A binder for this site on a PIN domain-containing protein from Cyanophyceae has to cover aromatic and aliphatic side chains spread over several helices, while also satisfying the charged and polar groups around them. Burying nonpolar surface generally favors association, whereas burying a polar group without a partner carries a cost.

Target sequence: MKPVFADASYWIALFNRNDDLHAIAAELHRSIEAQNTRIITREMVLTEFLNFFTQAVGRTRQQAANSAMETRQYPNITVIPQTTELFDRALNLYTQRPDKQWSLTDCSSFVLMQDLEIQAALTHDKHFEQAGFQVLMRKVTD

The starting design is a two-helix minibinder of 64 residues: MSIEKLEKYLGQKRAFAREVERIIRRKEADPDADPGQIRWHRSLLEFTQDTAREIEEEIKELKQ

All structures and effects described here come from computational prediction, and none is measured. Residues belong to the binder unless identified as the target's.

## Candidate 1

Lys13His/Glu19Asp is less likely to bind than the starting design, by the model. In helix 1, Lys13 hydrogen-bonds to the backbone of target Leu14, Phe15 and Asn16, whereas the shorter histidine bonds only to that of target Arg17. Asp19 preserves the salt bridge to target Arg30. The lost backbone bonds may matter in this setting, although neither mutation is tested alone.

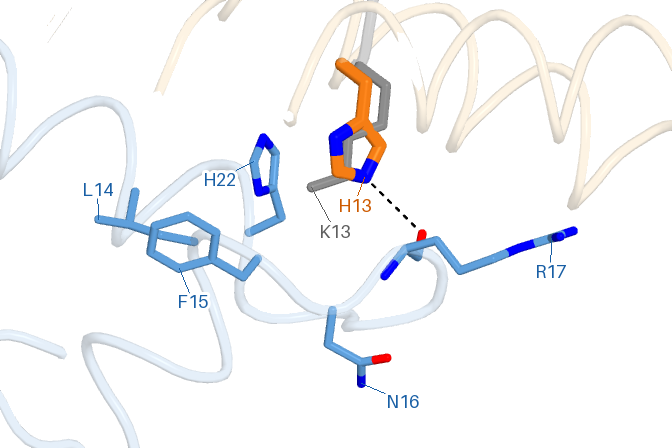
Lys13His beside target Leu14, Phe15, Asn16 and Arg17, with the old side chain gray, the new one orange and target residues blue. Each close-up shows one of several predicted models, with close polar atoms joined by dashes; some don't hold up in repeat predictions, and the text doesn't count them.

## Candidate 2

Gln37Arg/His41Leu/Asp50Phe gives a large predicted loss. The original helix 2 residues hydrogen-bond to target Asn76, His29, Glu33 and Gln63, and Asp50 pairs with target Arg59. Leucine and phenylalanine cannot supply such polar contacts, a plausible cost, but the variant cannot be placed reliably.

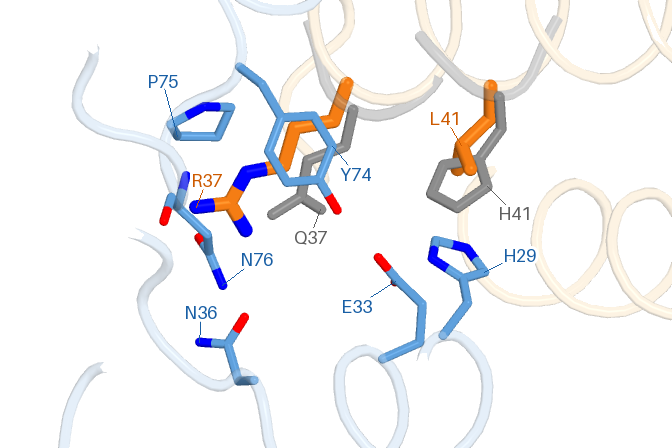
Gln37Arg and His41Leu overlaid on the earlier pose, near target His29, Glu33, Tyr74 and Asn76.

## Candidate 3

Gln37Glu/Trp40Tyr is expected to reduce affinity sharply. Trp40, in helix 2, lies among target Trp11, Phe15, His29 and Tyr74 and hydrogen-bonds to target Thr71, while Gln37 meets the adjoining target loop. The new binding arrangement is uncertain, so contacts cannot explain the loss.

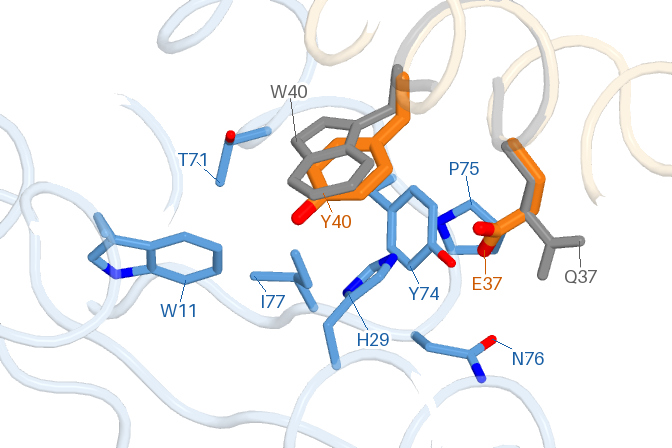
Trp40Tyr and Gln37Glu superimposed on the earlier pose, with target Trp11, Thr71, Tyr74 and Asn76.

## Candidate 4

With Ile23Leu/Glu58Tyr, the model finds binding much less likely. Leu23 in helix 1 sits more closely against target Glu33 than isoleucine does, but Tyr58, late in helix 2, gives up a salt bridge to target Arg17 and finds no lasting partner. The missing charge pair may contribute.

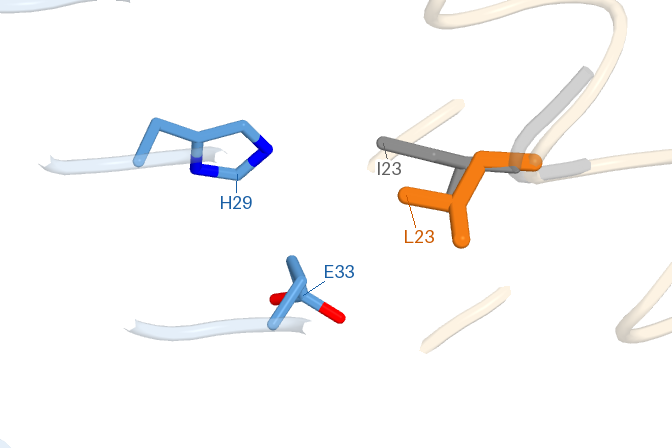
Ile23Leu next to target His29 and Glu33.

## Candidate 5

Met1Tyr/Glu46Asp leaves predicted affinity essentially unchanged. The terminal residue still rests against target Asn18, and Asp46 in helix 2 gains a backbone hydrogen bond with target Gln63, which glutamate only grazes. The starting design remains the running best.

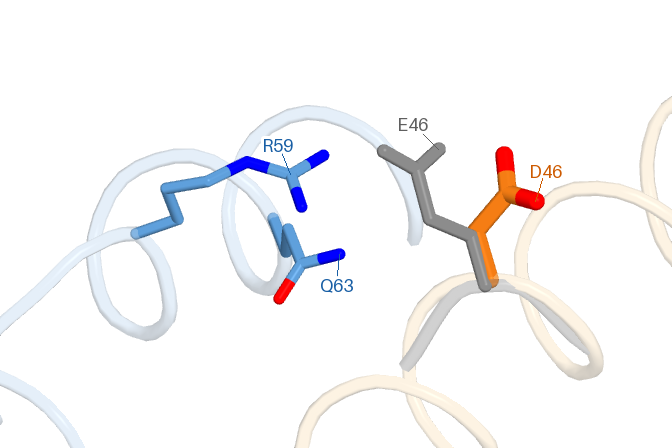
Glu46Asp near target Arg59 and Gln63.

## Candidate 6

Met1Pro/Gln12Glu/Leu44Met is expected to enhance affinity, and all three mutations are carried forward. In helix 2, Leu44 contacts target Leu14 and Phe15, whereas methionine reaches target Phe15 and His29. Pro1 largely withdraws from target Asn18, and position 12 stays peripheral. The flexible methionine may fit better between the two rings, though its contribution is not isolated.

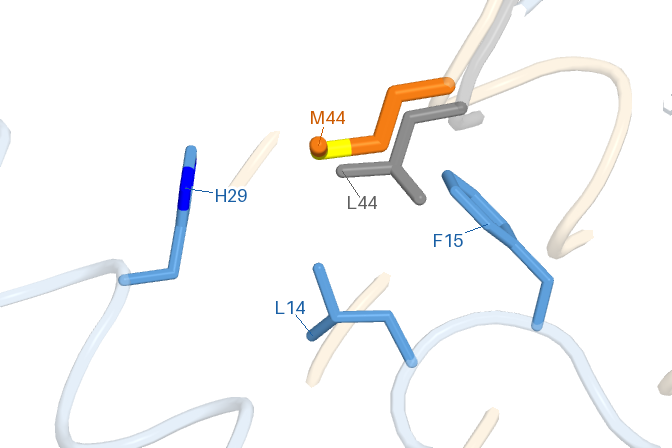
Leu44Met among target Leu14, Phe15 and His29.

## Candidate 7

Arg39Thr/Asp50Gln brings a large predicted loss against the new running best. It removes two helix 2 charges that form salt bridges, Arg39 with target Glu70 and Asp50 with target Arg59. Weaker charge complementarity is a reasonable inference, but there is no dependable structure to confirm it.

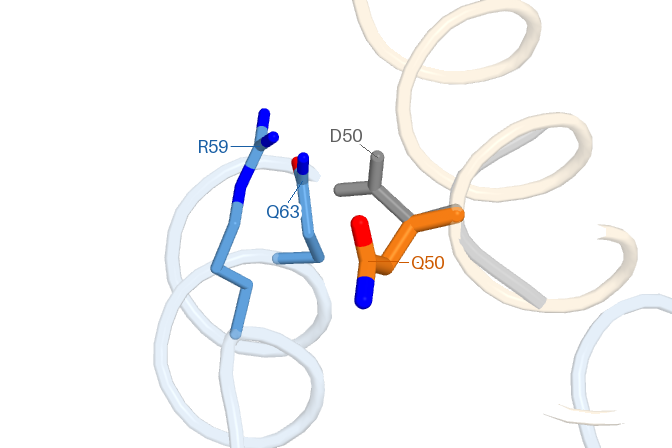
Asp50Gln mapped onto the earlier pose beside target Arg59 and Gln63.

## Candidate 8

Trp40Thr/Phe47Tyr/Asp50Leu is far less likely to bind, by the model. Phe47 in helix 2 normally fills a largely nonpolar patch formed by target Phe15, Phe53, Thr60, Gln63 and Ala64. The variant docks differently, with Thr40 at target Arg89 and Asp115 and Tyr47 at target Glu43 and Arg72. The move suggests that these side chains together no longer suit the original site.

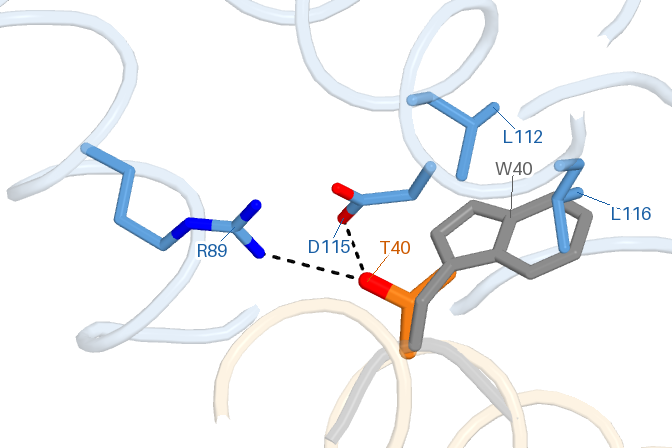
Trp40Thr near target Arg89, Asp115 and Leu116, with the old binder overlaid on the new pose.

## Candidate 9

For Glu12His/Glu46Asp/Phe47Thr, predicted affinity falls steeply. Glu12 has little contact to lose, but Glu46 pairs with target Arg59 in the running best, and threonine is probably too small to cover the patch under Phe47. The model settles on no clear placement for the variant.

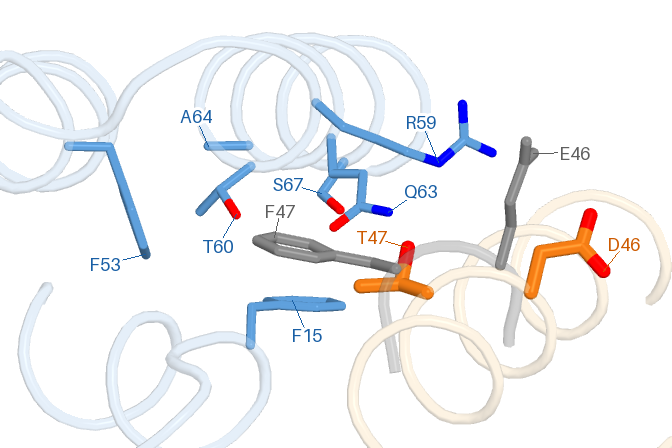
Phe47Thr and Glu46Asp with target Phe15, Phe53, Arg59 and Gln63.

## Candidate 10

Glu19Asp/Gln37Glu makes no appreciable difference to predicted binding and is not kept. Position 19 remains at the margin of target Arg30. Glu37 stays against target Tyr74 but loses the hydrogen bond to target Asn76 and approaches the like charge of target Glu33, changes that appear tolerable here.

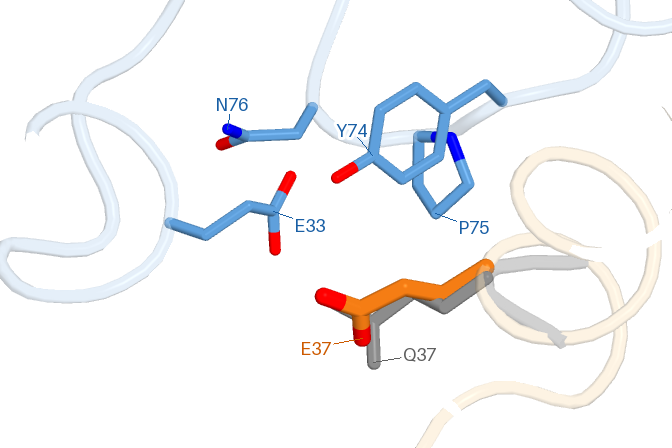
Gln37Glu beside target Glu33, Tyr74, Pro75 and Asn76.

## Candidate 11

Tyr9Gln/Trp40Ala/Phe47Asn is expected to reduce affinity greatly. Three aromatic rings disappear at once: Tyr9 in helix 1, which hydrogen-bonds to target Asp20, and the two broadly packed rings of helix 2. Lost burial is a likely cause, although the new contacts cannot be assigned.

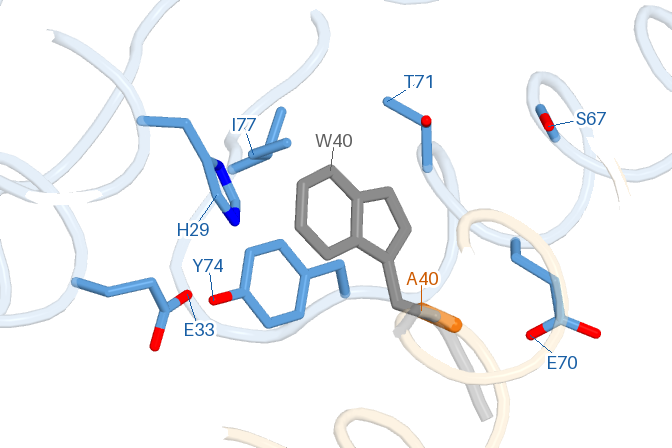
Trp40Ala set on the earlier pose, among target His29, Glu70, Thr71, Tyr74 and Ile77.

## Candidate 12

Trp40Tyr/Ile55Leu yields a predicted gain and becomes the running best. Tyr40 retains packing against target Glu70, Thr71, Tyr74 and Ile77, but hydrogen-bonds to target Trp11 in place of target Thr71. Leu55, further along helix 2, touches target Arg17 as isoleucine does. The phenol may offer a better placed polar group while preserving aromatic burial. Trp40Tyr also occurs in candidate 3, so the accompanying residues evidently matter.

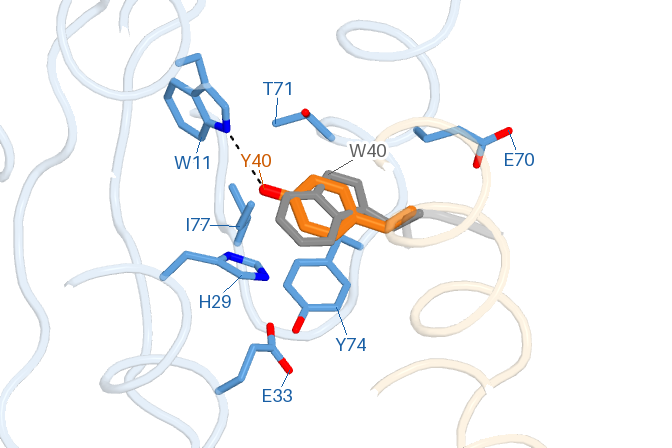
Trp40Tyr surrounded by target Trp11, Glu70, Thr71, Tyr74 and Ile77.

## Candidate 13

Lys13His/Ser43Gln/Thr51Asn is more likely to bind, by the model, and all three mutations are retained. In helix 2, Ser43 touches only target Glu70, whereas the longer glutamine also hydrogen-bonds to target Ser67 and to both the backbone and side chain of target Gln63. Asn51 keeps threonine's bond to the backbone of target Phe15. His13 gives up lysine's hydrogen bonds and lies against target Arg17 and His22. The Gln43 network may outweigh that loss, but the gain belongs to the set.

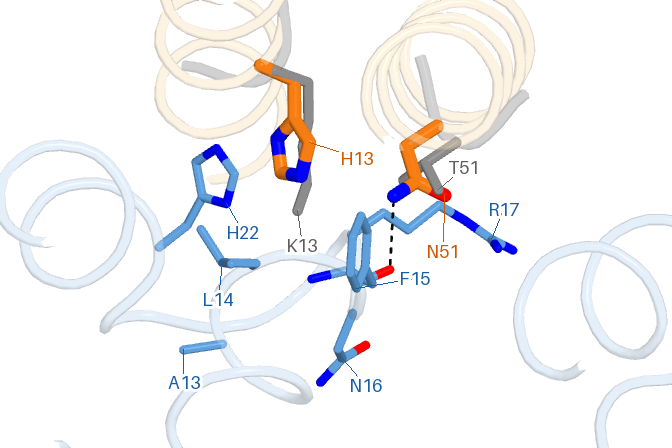
Lys13His and Thr51Asn near target Leu14, Phe15, Arg17 and His22.

## Candidate 14

Gln37Glu/Gln43Ala/Asp50Asn produces a large predicted loss. Alanine cannot make the Gln43 hydrogen bonds, and Asn50 loses the salt bridge to target Arg59 without finding a stable partner. Glu37 leaves target Tyr74 and Pro75 for target Thr141, which suggests that the binder is displaced.

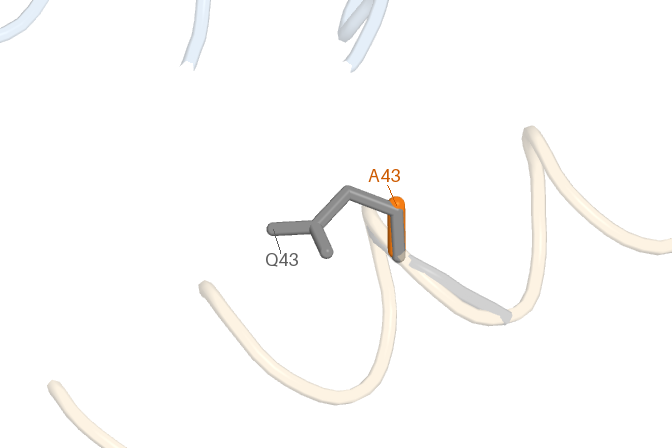
Gln43Ala with the old binder overlaid on the new pose, where no target residue is near enough to draw.

## Candidate 15

Pro1Met/His41Asn/Asn51Thr makes binding much less likely in the model, and no reliable complex emerges. Two mutations restore starting residues, which casts suspicion on His41Asn. Histidine hydrogen-bonds to target His29 and lies against target Glu33 and Tyr74, a combination that a smaller amide may not reproduce.

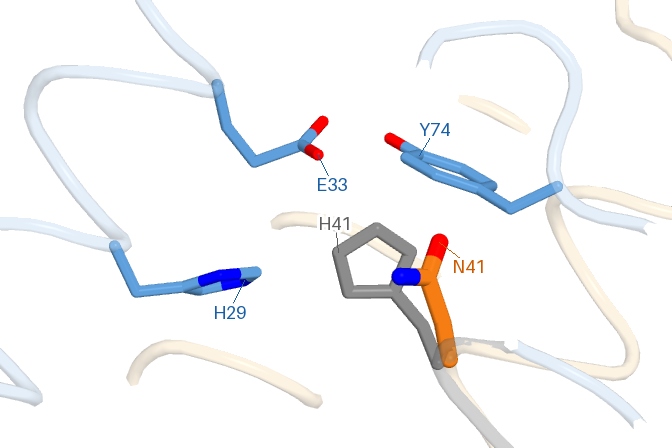
His41Asn placed on the earlier pose beside target His29, Glu33 and Tyr74.

## Candidate 16

Gln43Ala/Asp50Asn/Ala52Ile is predicted to bind about as well as the running best and is not adopted. Ala43 loses the glutamine's hydrogen bonds, Asn50 trades its salt bridge for a hydrogen bond to target Thr60, and position 52 stays out of contact. New salt bridges from Glu54 and Glu58 to target Arg17 may compensate. Neither Gln43 nor Asp50 appears indispensable, and the comparison with candidate 14 hints that Glu37 is costly in that combination.

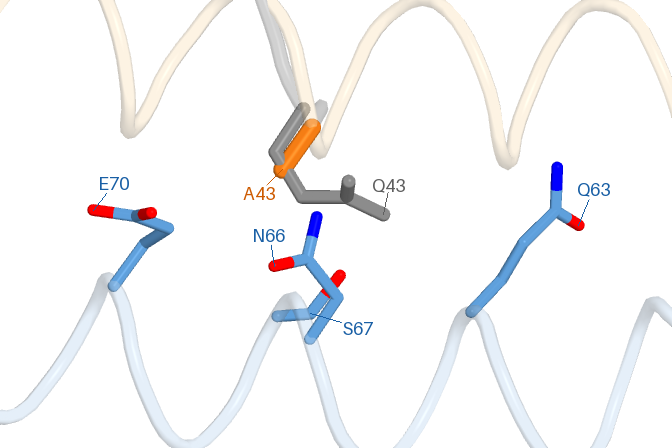
Gln43Ala facing target Gln63, Asn66, Ser67 and Glu70.

## Candidate 17

Tyr40Trp/Asn51Thr is expected to reduce affinity. Restoring tryptophan moves the hydrogen bond from target Trp11 back to target Thr71, and Thr51 here lacks the bond to the backbone of target Phe15. Together with candidate 12, this suggests a preference for Tyr40 in these later designs, although neither comparison isolates it.

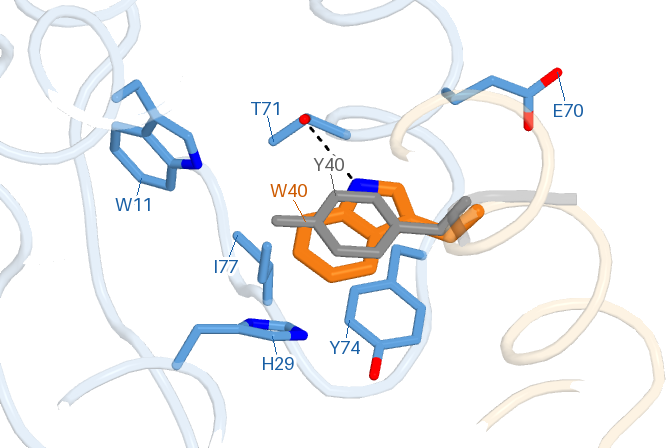
Tyr40Trp with target Trp11, His29, Thr71 and Tyr74.

## Candidate 18

Tyr40Phe/His41Leu/Asp50Glu carries a large predicted loss. The binder relocates, bringing Phe40 and Leu41 against target Asp115 and leaving Glu50 without a consistent partner. Removing the groups that hydrogen-bond to target Trp11 and His29 may leave too little to specify the original orientation.

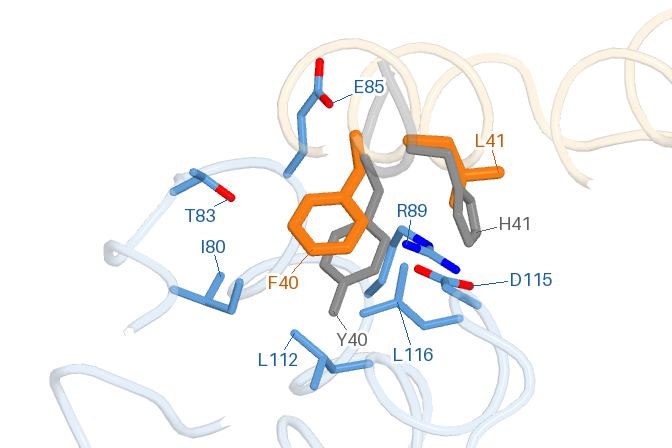
Tyr40Phe and His41Leu near target Ile80, Leu112 and Asp115, with the old binder superimposed on the new pose.

## Final design and site preferences

Candidate 13 is the best design overall, with a confidently modelled interface and a large predicted gain over the start. It carries Met1Pro/Gln12Glu/Lys13His/Trp40Tyr/Ser43Gln/Leu44Met/Thr51Asn/Ile55Leu.

Final sequence: PSIEKLEKYLGEHRAFAREVERIIRRKEADPDADPGQIRYHRQMLEFTQDNARELEEEIKELKQ

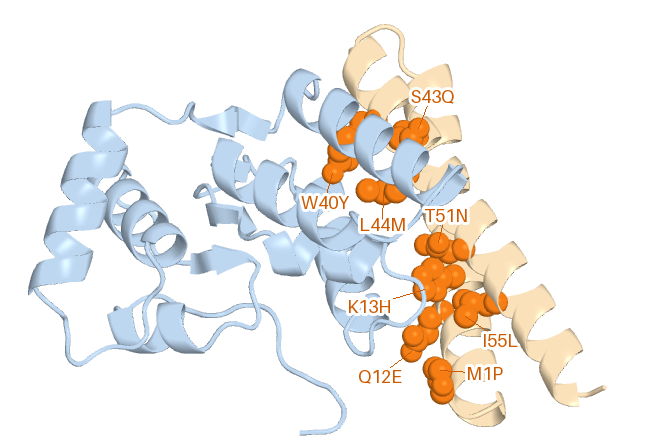
The final complex, with the target pale blue, the binder pale orange and side chains that differ from the start as orange spheres.

The predictions favor an interface centered on helix 2, with aromatic residues at positions 40 and 47: a tyrosine that packs while hydrogen-bonding to target Trp11, and a phenylalanine against target Phe15 and Phe53. Between them, they favor the polar ring of His41 and the flexible, nonpolar Met44, both beside target His29. Amides at positions 43 and 51 supply hydrogen bonds, though glutamine at 43 can be replaced in one combination.

Around this core, the favored design pairs Arg39 with target Glu70, and Glu46 and Asp50 with target Arg59. Helix 1 adds aromatic contacts through Tyr9 and Phe16, and salt bridges from Lys5 and Lys27 to target Asp20 and Glu33, respectively. Because mutations always come in groups, individual roles remain inferences. Within that limit, the predictions argue against small residues at position 40, replacing His41 or Phe47, and removing the charges at positions 39 and 50 together.